Side-chain swaps in a nanobody against a bacterial N-acetyltransferase domain

The target is an N-acetyltransferase domain-containing protein from bacteria.

Target sequence: MSPKTREAAEKGLPNALFTVTLYDKDRLIGMGRVIGDGGTVFQIVDIAVLKSYQGQGYGSLIMEHIMQYIKGVAVESTYVSLIADYPADKLYTKFGFIPTEPDSGGMYIKY

Starting nanobody, numbered sequentially along its chain: EVQLQASGGGLVQAGGSLRLSCAASGSGINIIIPAWYRQSPGKERELVAKSYGVITYYADSVKGRFTISNDAAKNTVDLQMNSLKPEDTAVYYCNAILLKYSGGSVELKLVWGQGTQVTVSS

This is the structural model for those sequences.
């Protein structure tokens, strides 16, 4: 177990606005989370499907529920973002997400 | 523990019909993305029908004869099987994604039902 992963998870998960989980029996095989301030900005994070379960539409299923949540709470000027790892960007394009390039780009620091 | 219950199997003459039903046990549970599979002795389990909402898949061997449908009031998914052939003899299994709302989250669970035997005599 990574101490960094467990410690960060214990601090962060209670503060998610919305979480989707997908189980096969007791095994967590997919998930997605929404964080943000509940009004002006939202970020979709932790979209994941275990490799052996990929290719069966589960990523789209998770995104459908996330987008249903966001559409239910979004108001005028709400901004929703995510960081798309290639080639997963094709999944997000289906739901209307648009690259910010060339007007802007993503930036990160990893601890 | 949430389970799927499949029923409606039995013995039928060729040309006949059967209706299989698959129900989720438990309260507050919705069936989404239901599917029916079948397995004949000595063969691998094959997908027969799967509903993705407005889009429905059917195996070529059953197109025009089988219909998957959903009864939201009973929280069941059914497979209507018409014009049955001896080749349709198999154990039929349902699976689905079960959805449970839980305050600020959605839990999705992939669940398989027990099999129900369908036997078509010539």
């Amino acid at each position: 177990m990574s101490p960094k992963t467990r410690e960060a998870a214990e601090k962060g998960l209670p503060n998610a606005l919305f979480t989707v989980t997908l189980y096969d029996k007791d095994r967590l095989i997919g998930m997605g989370r929404v964080i943000g301030d509940g009004g002006t900005v939202f970020q979709i994070v932790d979209i994941a499907v275990l490799k052996s379960y990929q290719g069966q539409g589960y990523g789209s299923l998770i995104m459908e529920h996330i987008m249903q949540y966001i559409k239910g709470v979004a108001v005028e000027s709400t901004y929703v973002s995510l960081i798309a790892d290639y080639p997963a960007d094709k999944l997000y394009t289906k739901f209307g997400f648009i690259p910010t390039e060339p007007d802007s780009g993503g930036m990160y620091i990893k601890y | 523990e949430v389970q799927l219950q499949a029923s409606g199997g039995g013995l039928v003459q060729a040309g006949g019909s059967l209706r299989l039903s698959c129900a989720a046990s438990g309260s507050g549970i919705n069936i989404i993305i239901p599917a029916w599979y079948r397995q004949s002795p000595g063969k691998e389990r094959e997908l027969v029908a799967k509903s993705y909402g407005v889009i429905t898949y059917y195996a070529d061997s059953v197109k025009g004869r089988f219909t998957i449908s959903n009864d939201a009031a009973k929280n069941t998914v059914d497979l209507q099987m018409n014009s049955l052939k001896p080749e349709d003899t198999a154990v039929y299994y349902c699976n689905a994604i079960l959805l449970k709302y839980s305050g600020g989250s959605v839990e999705l669970k992939l669940v398989w039902g027990q099999g129900t035997q369908v036997t078509v005599s010539s």

Every structure and effect described here is a computed prediction rather than a measurement.

For S105E, the model predicts impaired binding to the target. Ser105, in the binder's CDR3 loop, rests against Thr19 on a target strand. With glutamate there, the complex cannot be modelled reliably, so the new contacts are unknown. A longer, charged side chain may suit this spot less well than a small, neutral one. The starting design remains the running best.

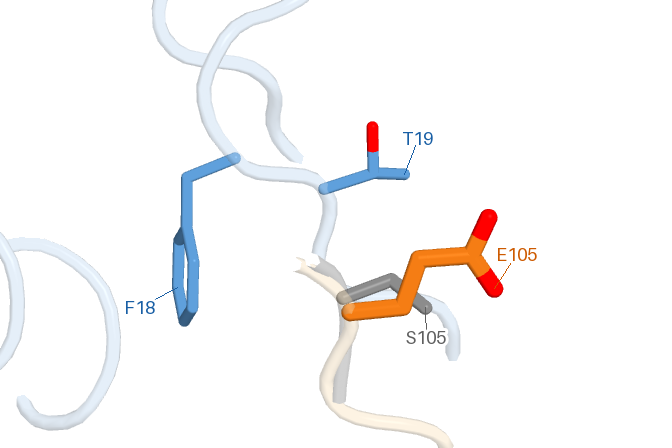
S105E near target Phe18 and Thr19, with the old side chain in gray, the new one in orange and the target's residues in blue. These views use one predicted model apiece and draw its polar contacts as dashes; some don't hold up in repeat predictions, and the text doesn't count them.

Modelling suggests that, upon I97K, the binder loses a great deal of affinity. Ile97 of CDR3 makes a hydrophobic contact with Leu61 on a target helix, whereas the lysine candidate has no dependable placement. Bringing a charge against a nonpolar surface means shedding water with little in return, a likely reason for the loss. Ile97 stays.

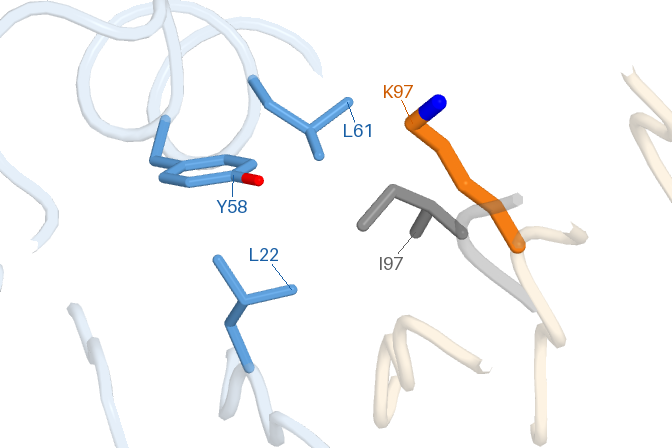
I97K with target Leu22, Tyr58 and Leu61.

The next swap is E107I, and the predicted hold on the target is tighter. This CDR3 position lies against the target's Tyr23 both before and after, while the contact between binder Ser105 and target Thr19 drops away. Isoleucine probably gives the aromatic ring a better nonpolar partner than glutamate does, and its branched side chain tends to favor an extended backbone. E107I joins the running best.

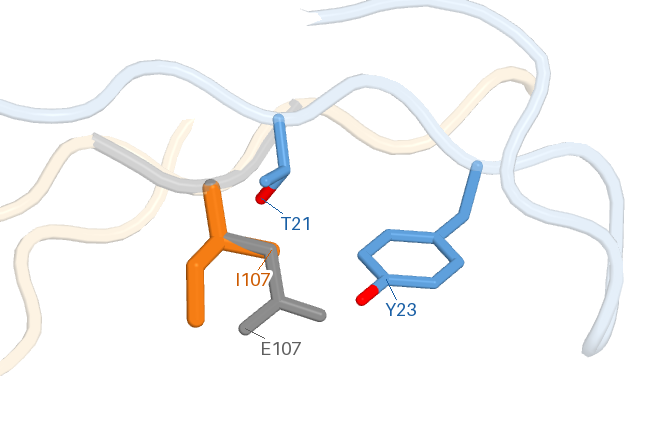
E107I beside target Thr21 and Tyr23.

In the predictions, the L110H candidate falls far short of the running best. Leu110 of CDR3 forms a backbone-to-backbone hydrogen bond with target Tyr23 and touches Asp24. With histidine, the model cannot settle on a binding arrangement. The polar ring may be a poor substitute for leucine here, though no new contacts are available to test that idea. Leu110 is kept.

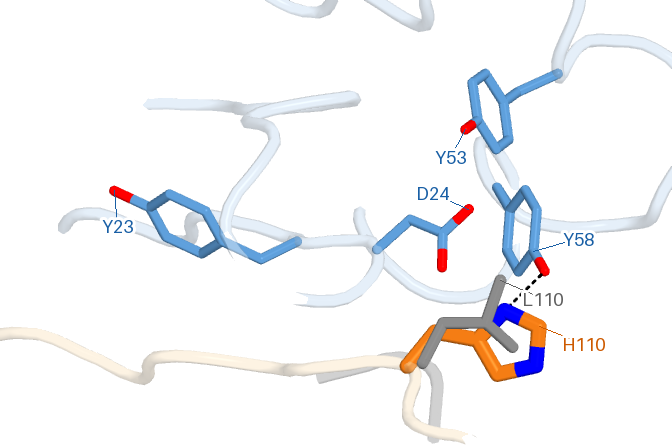
L110H among target Tyr23, Asp24, Tyr53 and Tyr58.

Computed binding is impaired by I32F. Ile32, in CDR1, only grazes Leu61 and His65 on the target helix, and phenylalanine keeps just the faint contact with His65. Elsewhere, binder Tyr52, Ser105 and Leu110 gain contacts with target Glu64, Thr19 and Leu22, respectively. These changes do not explain the decline, but they show that extra contacts need not mean a better design. The swap is dropped.

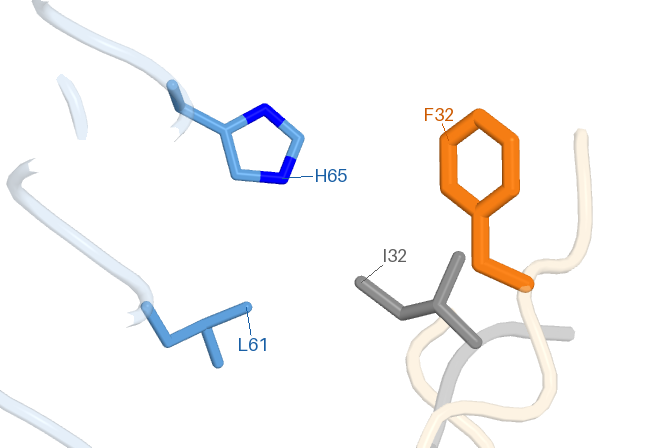
I32F near target Leu61 and His65.

With I97Y, the binder is predicted to lose much of its affinity. Tyrosine replaces the isoleucine that meets target Leu61, and no trustworthy complex emerges. Tyrosine and lysine both reach farther than isoleucine and end in a polar group, so the shared outcome suggests that this position prefers a compact, nonpolar residue. The running best is unchanged.

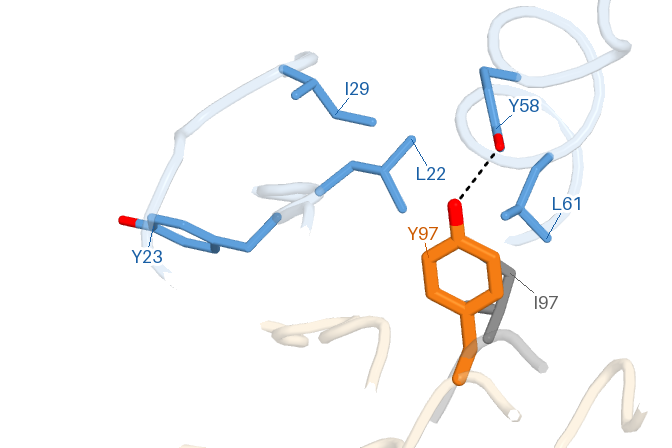
I97Y with target Leu22, Tyr23, Ile29, Tyr58 and Leu61.

Next comes Y52H, which tightens the modelled hold on the target. In the running best, Tyr52 of CDR2 has no consistent target contact. Histidine forms a hydrogen bond with Glu64 on the target helix. Its shorter side chain seems to put a ring nitrogen where it can donate to the carboxylate, a plausible source of the gain. Y52H is carried forward alongside E107I.

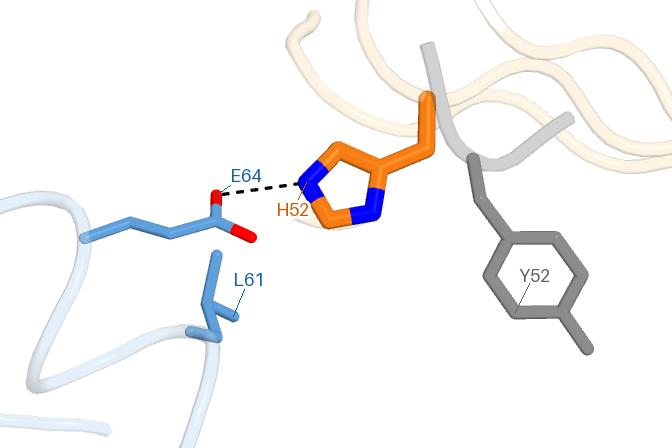
Y52H near target Leu61 and Glu64.

The L108F candidate's predicted binding underperforms the running best by a wide margin. Leu108 of CDR3 nestles among Val20 and Leu22 of the target strand and Leu61 and His65 of the helix, while its backbone hydrogen-bonds to Thr21 and Tyr23. Phenylalanine keeps all of these partners. Around it, binder Ile97 gains target Leu22 and Tyr58, binder Leu110 gains Asp24, and binder Val106 loses Val20. The rearrangement suggests that the rigid ring fits poorly in a space that suits leucine. Leu108 stays.

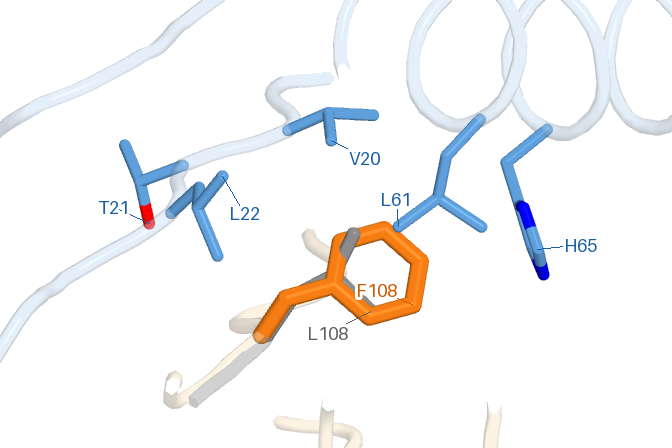
L108F among target Val20, Thr21, Leu22, Leu61 and His65.

For Y101R, the model predicts improved binding. Tyr101 of CDR3 makes no lasting contact with the target, and arginine just brushes Gln68 on the helix. A long, flexible, polar side chain may be comfortable at this edge of the interface, but so light a touch does not clearly account for the gain. The running best now carries Y52H/Y101R/E107I.

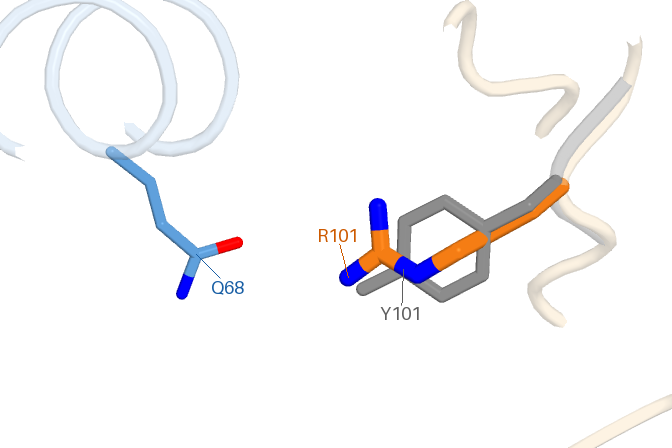
Y101R near target Gln68.

When L108F is made on this updated design, modelling suggests a large loss of affinity. Phenylalanine again keeps leucine's contacts and backbone bonds, and binder Ile97 and Leu110 gain the same partners as before. This time binder Ser105 loses its hydrogen bond to the backbone of target Thr19. The same result with either Tyr101 or Arg101 in the binder points to a problem with the ring itself. The swap is set aside.

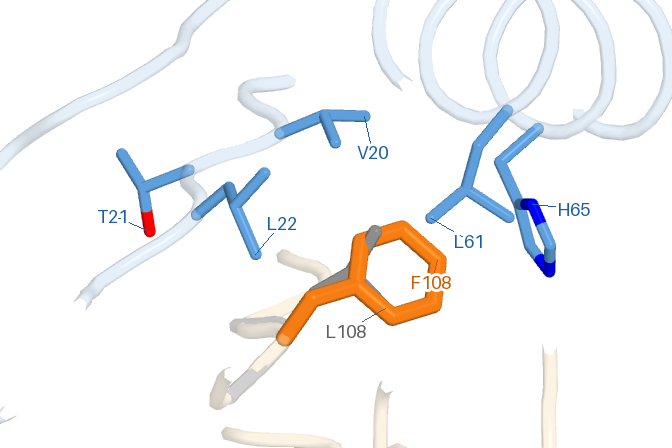
L108F in the Arg101 design, with target Val20, Thr21, Leu22, Leu61 and His65.

With the swap I107V, the predicted hold is neither tighter nor looser. Valine sits against target Tyr23 as isoleucine does, and binder Leu110 picks up a contact with target Asp24. Both side chains are nonpolar and branch close to the backbone, so that shared character seems to matter more than isoleucine's extra carbon. The running best keeps Ile107.

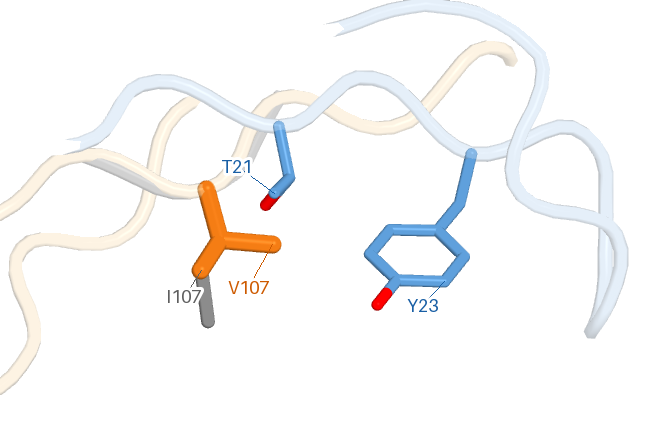
I107V beside target Thr21 and Tyr23.

The L99F candidate is expected to bind far less well than the running best. Leu99 of CDR3 only skims target His65, and phenylalanine makes fuller contact with it. Binder Ile97 and Leu110 gain target Leu22 and Asp24, respectively, and binder Gly104 gains a backbone bond with Thr19. However, binder Ser105 loses its hydrogen bond to Thr19, and Val106 loses Val20. The ring may buy its own contact by disturbing the rest of the loop. Leu99 is retained.

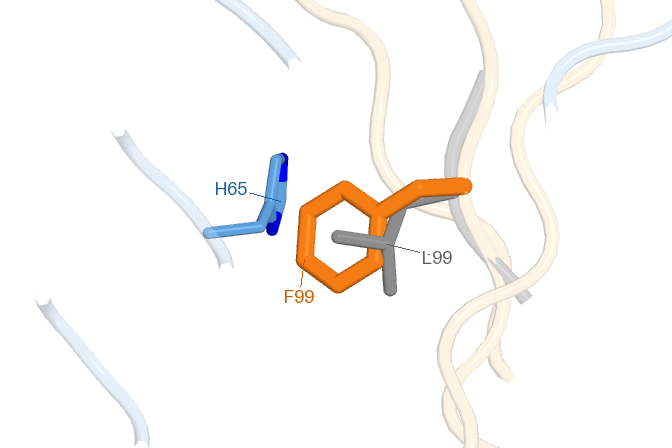
L99F beside target His65.

Model output for V106I indicates essentially unaltered binding. Val106 of CDR3 lies against target Phe18 and Val20, with backbone hydrogen bonds to Thr19 and Thr21. Isoleucine preserves these and also reaches His65. There appears to be room for another carbon, but little reward for adding it, and Val106 stays.

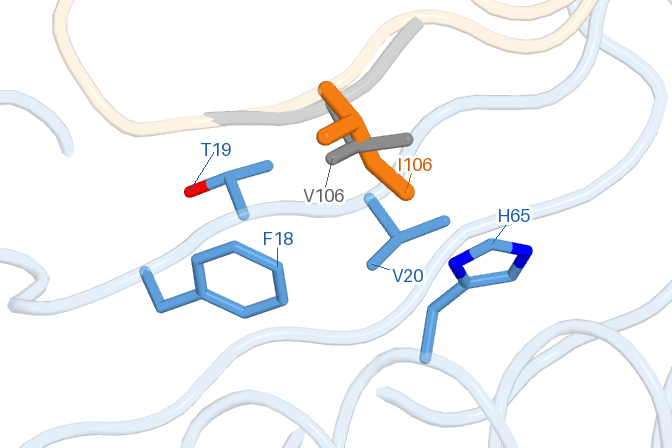
V106I among target Phe18, Thr19, Val20 and His65.

Upon L108T, the binder's modelled affinity drops sharply. Leucine bridges the target's strand and helix, whereas the threonine candidate gives no reliable bound structure. Threonine is shorter and bears a hydroxyl, so it probably cannot fill the largely hydrophobic space between them. Together with the phenylalanine results, this suggests a need for a close match in shape. The swap is not kept.

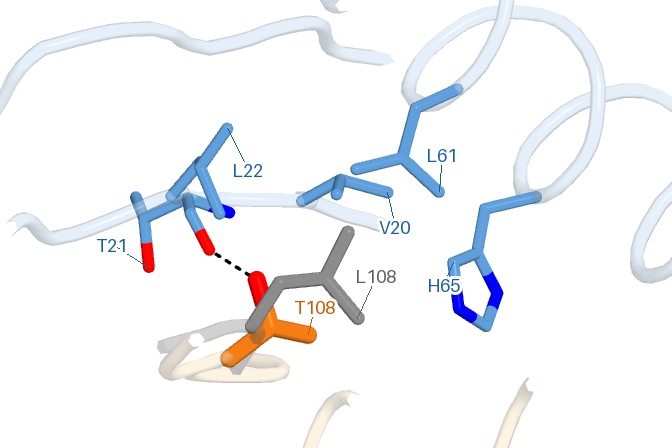
L108T among target Val20, Thr21, Leu22, Leu61 and His65.

The change L110Y leaves the predicted hold looser. Tyrosine keeps leucine's backbone hydrogen bond with target Tyr23 and adds no new contact, so the contacts leave the loss unexplained. As with histidine, a ring may simply fit this position less well than leucine does. Leu110 remains in the running best.

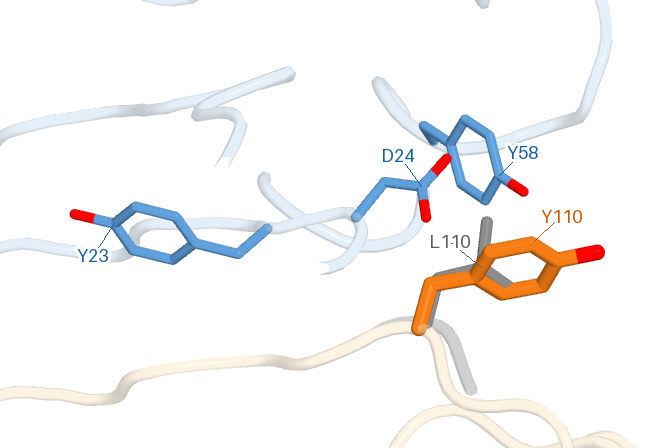
L110Y near target Tyr23, Asp24 and Tyr58.

Computed binding for the L108N candidate trails the running best by a long way. Asparagine keeps the backbone bonds and the contacts with target Leu22 and Leu61, and adds hydrogen bonds to His65 and the backbone of Thr21. It gives up leucine's nonpolar contacts with Val20 and His65. Binder Lys50 gains a hydrogen bond to the backbone of target Gln56, and binder His52 and Ile97 gain Gly57 and Leu22, respectively. Meanwhile, binder Ser105 loses its bond to Thr19 and Val106 loses Val20. The new hydrogen bonds probably cannot repay the cost of putting an amide in a hydrophobic site. Leu108 stays.

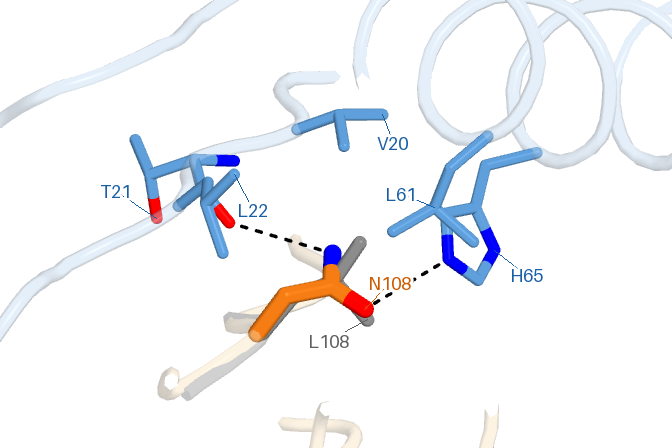
L108N among target Val20, Thr21, Leu22, Leu61 and His65.

For L110M, the model predicts impaired binding. Methionine preserves the backbone bond to target Tyr23 and adds contacts with Asp24 and Tyr58, which do not explain a decline. Since histidine and tyrosine also fare worse, leucine's particular branched shape may matter more here than hydrophobicity or reach. The swap is dropped.

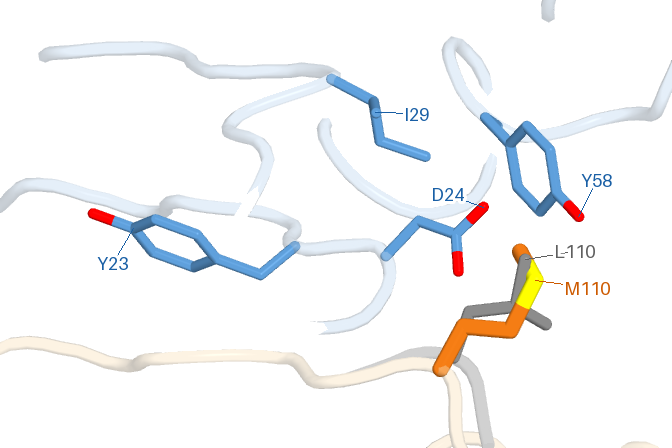
L110M among target Tyr23, Asp24, Ile29 and Tyr58.

The best design overall is Y52H/Y101R/E107I. It is predicted to bind far better than the starting nanobody, with moderate confidence in the modelled interface.

Final sequence: EVQLQASGGGLVQAGGSLRLSCAASGSGINIIIPAWYRQSPGKERELVAKSHGVITYYADSVKGRFTISNDAAKNTVDLQMNSLKPEDTAVYYCNAILLKRSGGSVILKLVWGQGTQVTVSS

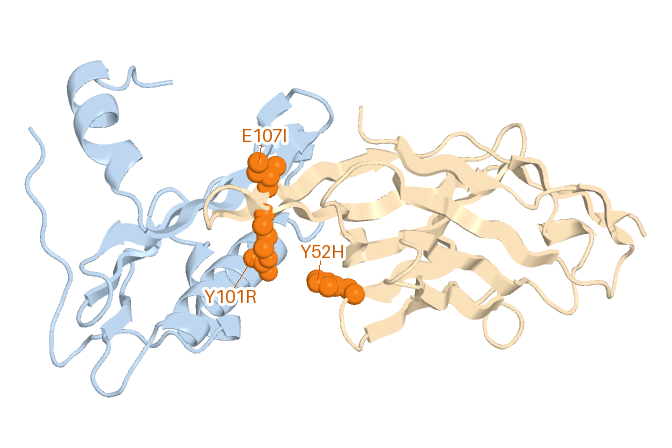
The final complex, with the target in pale blue, the binder in pale orange and the side chains that differ from the start as orange spheres.

Against this target, the predictions favor a CDR3 that runs alongside the exposed strand, with the backbones of binder residues 106, 108 and 110 hydrogen-bonded to target Thr19, Thr21 and Tyr23. Binder Leu108 is central, filling the space between that strand and the helix, and aromatic or smaller polar replacements all cost it dearly. Binder positions 106 and 107 accept valine or isoleucine, facing target Phe18 and Val20 on one side and Tyr23 on the other. Leucine is preferred at binder positions 99 and 110, and isoleucine at 97, which joins binder Ile33 against target Leu61.

Around this hydrophobic center, the predictions favor well-placed polar groups on the binder: serine at 105 by target Thr19, histidine at 52 for target Glu64 and, for less clear reasons, arginine at 101 near target Gln68. They disfavor glutamate at 105 or 107, lysine at 97, and the aromatic rings tried at 32, 97, 99, 108 and 110. They also warn against trading a well-fitting aliphatic side chain for one that merely touches more of the target.